The target is a carboxypeptidase regulatory-like domain-containing protein from a Gemmatimonadota bacterium, and the sequence used may be just one domain of it. The binding site spans several strands and their neighbouring loops. The binder is a 124-residue nanobody with three binding loops, CDR1, CDR2 and CDR3. All structures and binding effects here are computed, not measured.

Target: MIRVRFLLGIQLALSLPSVLACDDFFTEDLATGPVMCTKDMRAGIVLTVVDEVTGNPALSGSTITLQDQSYVETLPQGSSAGAWERKGNYDIIISHPDYLTWLRQNVLVTADECHVHTVEIEAKLKKRT

Starting nanobody: QVQLQESGGGLVQPGGSLRLSCAASGRPSPGDILGWFRQAPGKGREFVASISRGTPDTDYTDSVKGRFTISRDNAKNTMYLQMNNLKPEDTATYYCARFVGEGHTPEPNGYNHWGQGTQVTVSS

Predicted complex (target, then binder):
Amino acid sequence: MIRVRFLLGIQLALSLPSVLACDDFFTEDLATGPVMCTKDMRAGIVLTVVDEVTGNPALSGSTITLQDQSYVETLPQGSSAGAWERKGNYDIIISHPDYLTWLRQNVLVTADECHVHTVEIEAKLKKRT
Amino acid sequence: QVQLQESGGGLVQPGGSLRLSCAASGRPSPGDILGWFRQAPGKGREFVASISRGTPDTDYTDSVKGRFTISRDNAKNTMYLQMNNLKPEDTATYYCARFVGEGHTPEPNGYNHWGQGTQVTVSS
Repeated sequence: MIRVRFLLGIQLALSLPSVLACDDFFTEDLATGPVMCTKDMRAGIVLTVVDEVTGNPALSGSTITLQDQSYVETLPQGSSAGAWERKGNYDIIISHPDYLTWLRQNVLVTADECHVHTVEIEAKLKKRT
Repeated sequence: QVQLQESGGGLVQPGGSLRLSCAASGRPSPGDILGWFRQAPGKGREFVASISRGTPDTDYTDSVKGRFTISRDNAKNTMYLQMNNLKPEDTATYYCARFVGEGHTPEPNGYNHWGQGTQVTVSS
């Protein structure tokens, strides 16, 4: 008997018929079941904001802006997460009165059919002199 | 191809005002950060101000806060620096520049596109 190698998602090819022999058990049927998504919201971007010299947290007092073309999102004070369930190509701006303004461009947030894939970014802020 | 051209420099007395312009040409970049730098003879380039295209976010070096105002006209793809209450220490060549990548906006090494510069001279 030839072993049909389930390359990936076919390892669950339960009782499916042989390949008669050209097997009708193309398990795209196994892949067509309802997609069950978790109900939680996921951030597209999560930031860790630190002093570049000390490593101490620097999120307090920071203003964080995410921009994807005409879309602009300013995070709530004290928040370091945004782009909730939103794909895009983001520019990130972090302003703080005690630190030089920090910028990163071209942060790509992707998703599957359920959720975005969270991108984790570390922003090391340099103090103003 | 992105090109930046400054204009509006000149000679002015202390306490006077000038308005610099930076015209950008070539393909638009909606997420751009544009900045002004200045360089006095024998010194490095000093950050002056920056502005975001899509938000009202601006940044200024401390020595110009309250005297200089950066603004942007997106329809003309042009940035402006209004310089008031000018002082002899503001004498420099002023450059506009476009930020690309990651870093701190006042640091010149984050900028890949530079104008030719315009001279500002504040006579004492």

Numbering runs sequentially along each chain, with no antibody scheme. Swaps are always in the nanobody, and target residues are labelled as such.

At the start, CDR3 runs alongside the target, with nanobody residues 101, 103 and 105 making backbone-to-backbone hydrogen bonds to target Q105, L103 and T101. Nanobody D59, E102 and E107 form salt bridges with target R128, R104 and K126, respectively.

## Design 1: CDR1 and CDR3

What does P30R+T105V do to the starting nanobody? Computed binding goes up, and this becomes the running best.

In CDR1, proline only grazes target Q67, whereas the longer arginine rests against target Q69. The backbone of neighbouring G31 also gains a hydrogen bond to target D91. In CDR3, valine keeps threonine's backbone bond and side-chain contact with target T101 but loses touch with target L103. The new CDR1 contacts may explain the gain, though neither swap is tried alone.

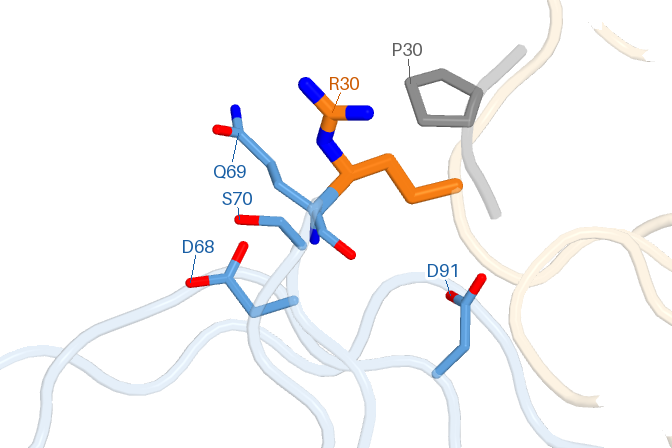
P30R near target Q69 and D91, with the old side chain gray, the new one orange and target residues blue. In every panel, a dashed line is a polar contact in that particular model; some don't hold up in repeat predictions, and the text doesn't count them.

## Design 2: position 100

How does V100I fare? It underperforms in silico and is dropped.

Isoleucine adds one carbon to this CDR3 side chain, yet both residues merely brush target Q105. The contacts do not explain the decline.

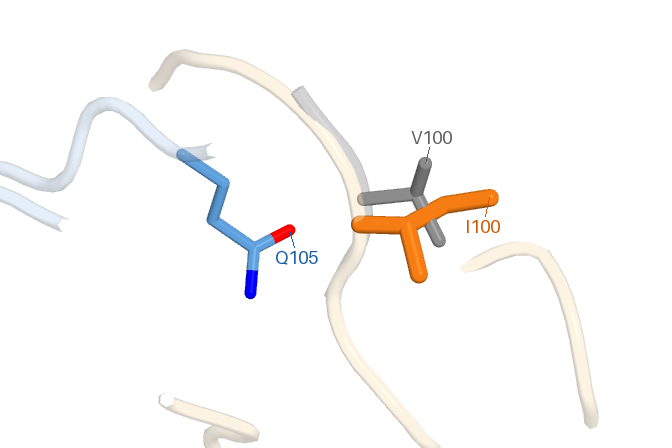
V100I beside target Q105.

## Design 3: CDR2 and CDR3

What follows from S52K+T55N+D59E+E102R? The set is strongly disfavored by the calculation and is discarded.

The nanobody can no longer be placed reliably, so only the old contacts offer clues. In CDR2, S52 and T55 touch the target lightly and D59 pairs with target R128. In CDR3, E102 pairs with target R104, so arginine here would turn attraction into repulsion. That is a plausible cause, but the other swaps may contribute.

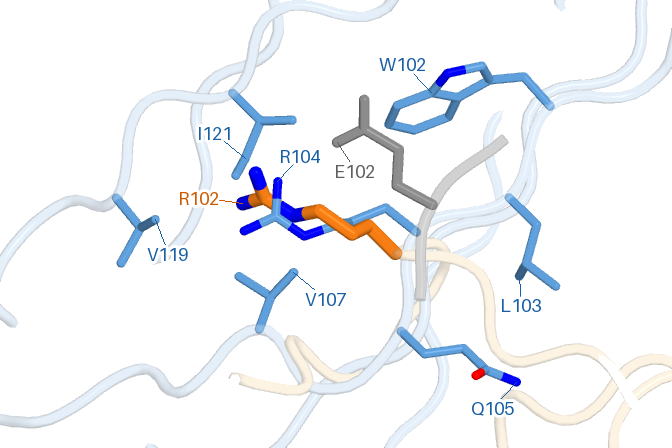
E102R near target W102 and R104, with the variant laid onto the earlier design's pose.

## Design 4: position 104

What happens with H104S? Computed binding falls sharply, so design 1 stays the running best.

This CDR3 histidine lies against target L100, W102 and K126 and hydrogen-bonds to the backbone of target K124 and K126. With serine, no dependable binding arrangement emerges. The small side chain probably cannot replace contacts that this version of the nanobody relies on.

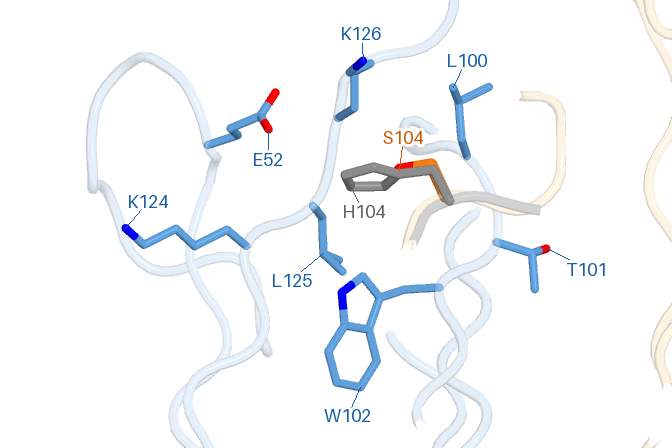
H104S among target L100, W102, K124 and K126.

## Design 5: positions 52 and 99

And S52V+F99N? The pair underperforms badly in silico and is set aside.

S52 in CDR2 hardly meets target I93. F99 in CDR3 leans on target L103, and its backbone bonds to target Q105. The variant's position is uncertain. Losing a hydrophobic contact could matter, but this design cannot separate the two swaps.

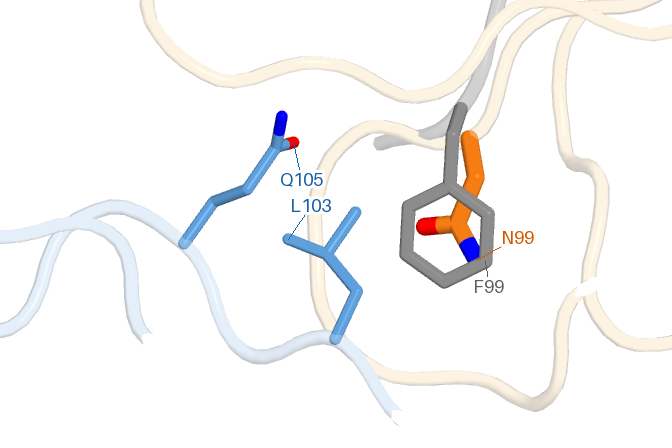
F99N near target L103 and Q105.

## Design 6: CDR1 and CDR3

What comes of I33F+G103F+V105L+E107D? Computed binding drops steeply, and none of these swaps is kept.

In the running best, I33 of CDR1 touches target L103, G103 and V105 of CDR3 pair with the target's backbone, and E107 reaches target K126. The variant has no trustworthy placement. Bulkier residues might crowd the paired backbones, and the shorter aspartate might miss the lysine, but no single cause is established.

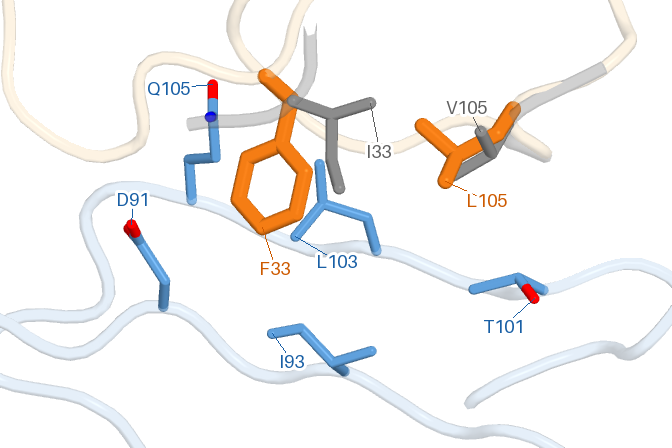
I33F and V105L near target I93, T101 and L103.

## Design 7: position 99

What does F99N do alone? It is heavily disfavored by the calculation, leaving design 1 in place.

Again the nanobody finds no convincing position, so this swap would suffice to explain design 5. With the rest of the interface as it stands, the phenylalanine's contact with target L103 seems to be needed, and a small polar asparagine is a poor substitute.

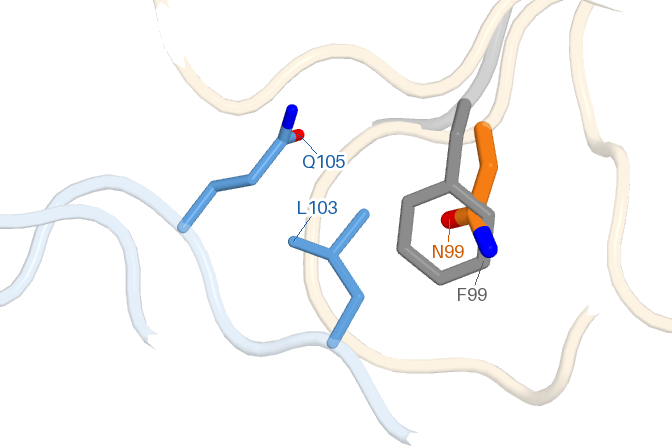
F99N beside target L103 and Q105.

## Design 8: positions 54 and 106

How does G54L+P106D compare? It outperforms design 1 in silico and becomes the running best.

In CDR2, glycine only skims target Q67 and V72. Leucine settles against both, plus target T65 and I93, covering a partly hydrophobic patch. In CDR3, aspartate keeps proline's contact with target L100 and adds a salt bridge to target K126. Either swap could account for the gain.

Other contacts shift too. Nanobody D57 gains a hydrogen bond to target S95, and D59 now meets target L100 and bonds to the backbone of target T101. Meanwhile, nanobody H104 lets go of target L100, W102 and the K126 backbone.

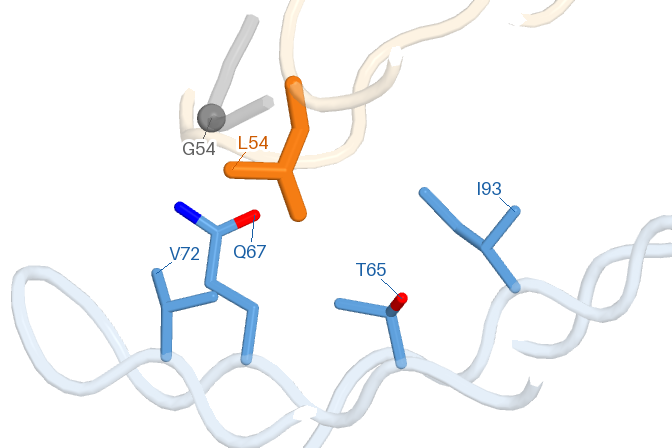
G54L among target T65, Q67, V72 and I93.

## Design 9: positions 102 and 104

What is the effect of E102R+H104S? Computed binding is about the same, and design 8 remains the running best.

Arginine still touches target R104, but like charges replace the salt bridge, and the contact with target W102 disappears. Serine gives up histidine's hydrogen bonds to target E52 and the K124 backbone, leaving only faint contacts. Nanobody G101 also loses a hydrogen bond to target Q105. These losses do not explain the level result, which could hide opposing effects.

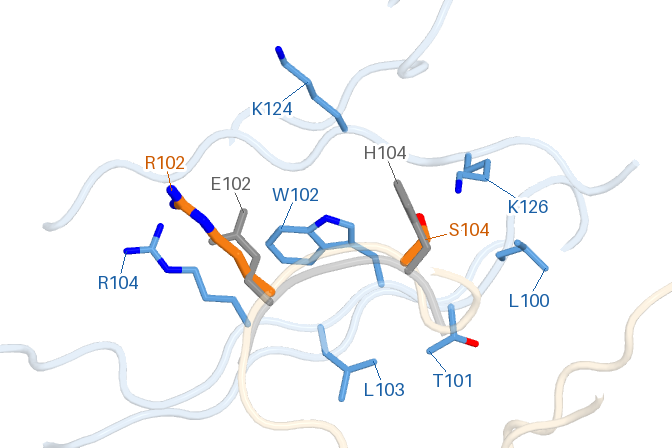
E102R and H104S near target W102, R104, K124 and K126.

## Design 10: position 104

What does H104S alone do to design 8? It is favored by the calculation and is carried forward.

Serine loses histidine's hydrogen bonds and its contact with target L125 but stays against target K126. Nanobody E107 now also lies against that lysine, although it comes near the like-charged target E52. The smaller residue may leave room for the loop to settle.

The contrast with design 4 suggests that the contacts gained in design 8 make histidine dispensable. The comparison with design 9 suggests that E102R cancels the benefit of serine.

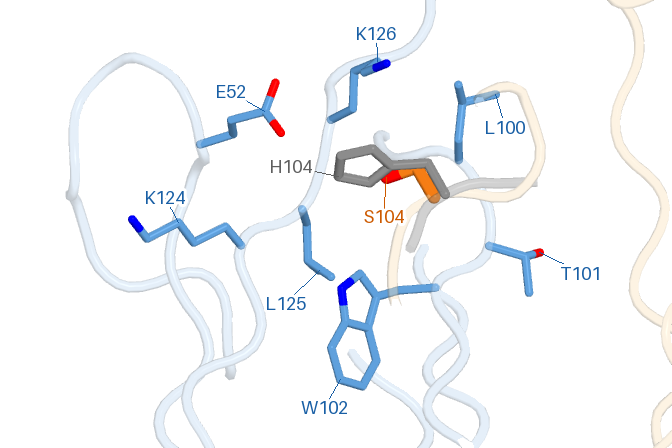
H104S near target E52, K124, L125 and K126.

## Design 11: CDR2 and CDR3

Where does T58S+V100Y+G101L+G103S lead? Computed binding goes far down, and design 10 stands.

T58 in CDR2 and V100 in CDR3 only graze target R128 and Q105, respectively. G101 and G103, however, pair with the backbone of target Q105 and L103. The variant cannot be positioned with confidence. Glycine allows close approach and unusual backbone angles, so replacing it may disrupt the pairing, though the swaps are not separated.

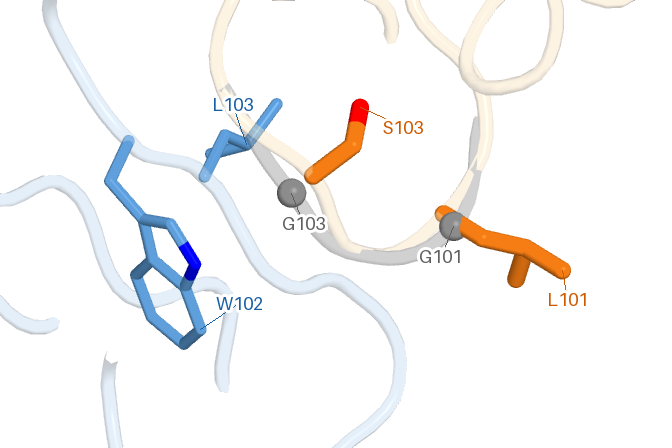
G101L and G103S near target W102 and L103.

## Design 12: positions 55 and 103

What about T55N+G103Q? It underperforms by a wide margin in silico and is dropped.

T55 in CDR2 rests on target T65, while G103 pairs with target L103. No reliable complex is predicted after the swaps. Every replacement of G103 so far accompanies a large decline, but so does T55N, and neither is tested alone.

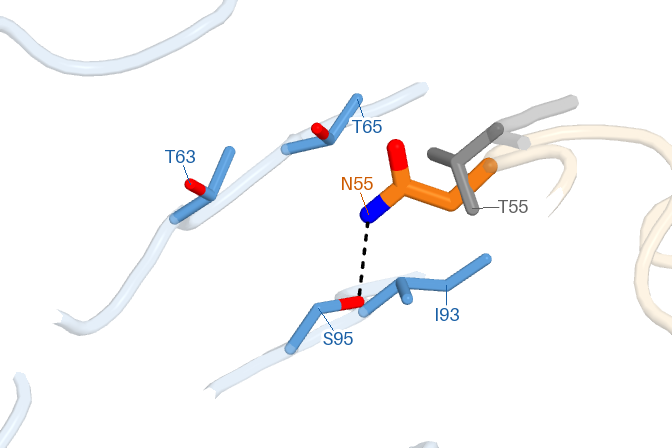
T55N near target T63, T65, I93 and S95.

## Design 13: all three loops

How does D32N+S52V+P56G+F99N fare? The calculation favors it over design 10, making it the running best.

In CDR1, D32 scarcely reaches target Q105, whereas asparagine hydrogen-bonds to target Q67 and touches target I93. Removing a negative charge near target D91 may also help. In CDR2, valine gives target I93 a hydrophobic partner that serine did not. Neither residue at position 56 holds a steady contact, and nanobody T55 loses its contact with target T65.

N99 gives up phenylalanine's contact with target L103 and its backbone bond to target Q105. F99N, so costly in design 7, is tolerated here, perhaps because CDR1 and CDR2 now carry more of the interface. That does not show it is helpful in itself.

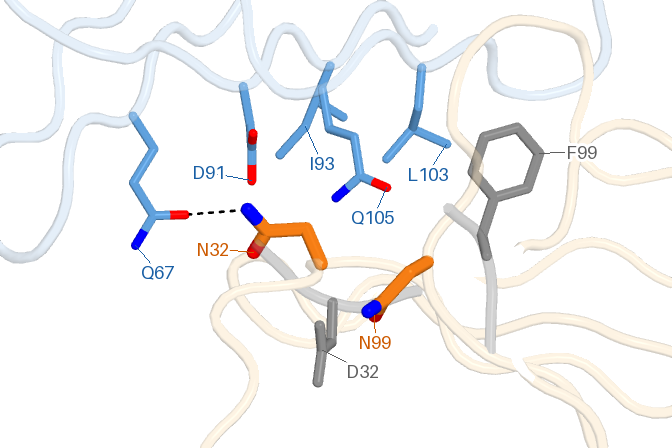
D32N and F99N near target Q67, D91, I93, L103 and Q105.

## Design 14: CDR1 and CDR3

What results from R30Y+N99S+S104N+V105I? The set is strongly disfavored by the calculation and is not kept.

In the running best, R30 forms a salt bridge with target D91, touches target N89 and bonds to its backbone. Uncharged tyrosine makes only glancing contacts, which is the likeliest source of the loss.

In CDR3, S99 remains marginal and I105 retains valine's contacts. N104 adds hydrogen bonds to the backbone of target K124 and K126, while nanobody D59 and E107 lose close contact with target L100 and K126, respectively. Extra hydrogen bonds do not guarantee a better prediction.

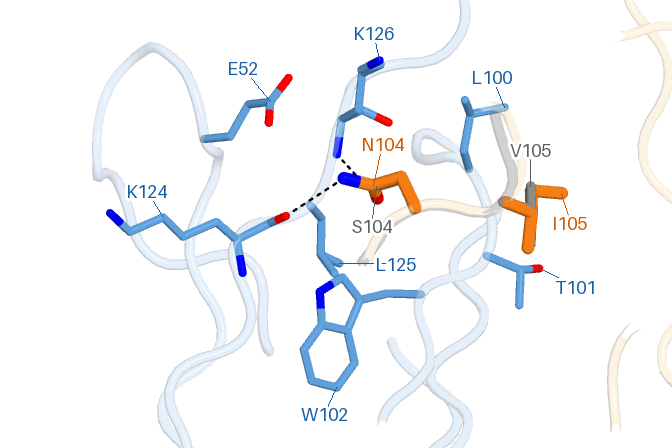
S104N and V105I near target T101, K124 and K126.

## Design 15: CDR2 and CDR3

What does L54F+D57S+D59E+E102P bring? Computed binding declines greatly, and the running best is unchanged.

In CDR2, phenylalanine keeps target Q67 but loses leucine's contacts with target V72 and I93. Position 57 stays peripheral, and E59 preserves aspartate's bonds while adding contact with target T101. In CDR3, proline gives up the salt bridge to target R104 and the contact with target W102.

Nanobody G101 also loses its backbone pairing with target Q105, and N32 leaves target I93. New contacts from nanobody N99 and V100 to target L103 and Q105 evidently do not compensate. L54F and E102P are the main suspects, though neither is isolated.

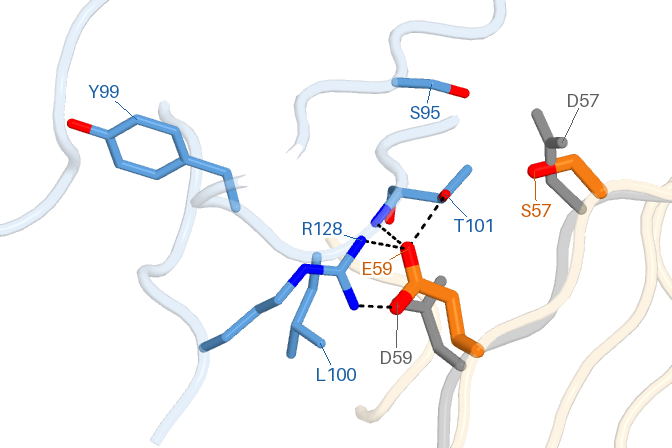
D57S and D59E near target S95, L100, T101 and R128.

## What the target wants

The overall best is design 13, which carries P30R+D32N+S52V+G54L+P56G+F99N+H104S+T105V+P106D. Its modelled interface is confident, and its computed binding is far above that of the start.

Final nanobody: QVQLQESGGGLVQPGGSLRLSCAASGRPSRGNILGWFRQAPGKGREFVASIVRLTGDTDYTDSVKGRFTISRDNAKNTMYLQMNNLKPEDTATYYCARNVGEGSVDEPNGYNHWGQGTQVTVSS

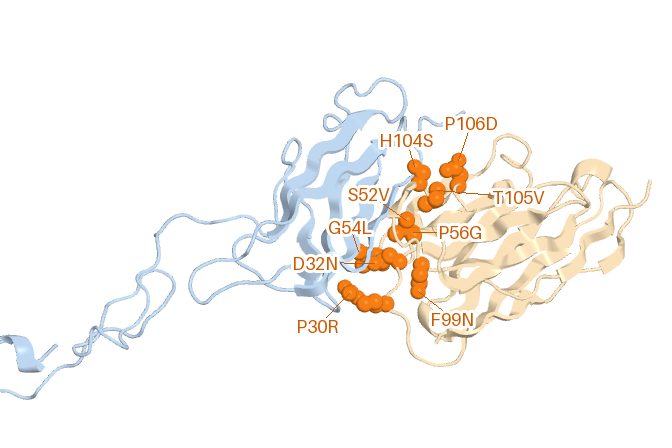
The whole final complex, with the target pale blue, the nanobody pale orange and side chains that differ from the start as orange spheres.

The predictions favor a CDR3 that pairs its backbone with target T101, L103 and Q105, using glycine at nanobody positions 101 and 103 and a compact valine at 105. Around it they favor acidic side chains facing the target's basic ones: nanobody D59 for target R128, E102 for target R104, and D106 and E107 for target K126.

On the neighbouring strands, the preferred designs cover target V72 and I93 with aliphatic residues, nanobody V52 and L54, while I33 meets target L103. They offer nanobody R30 to target D91 and the neutral, polar N32 to target Q67. Most of these preferences come from combined swaps or unchanged contacts, so individual contributions remain uncertain.

The predictions argue against a positive charge facing target R104 and against isoleucine at nanobody position 100. More tentatively, they discourage replacing the CDR3 glycines, proline at 102, and aromatic rings at 30 or 54. Nanobody F99 and H104 are best left in place until other contacts support the interface, after which the predictions tolerate asparagine at 99 and favor serine at 104.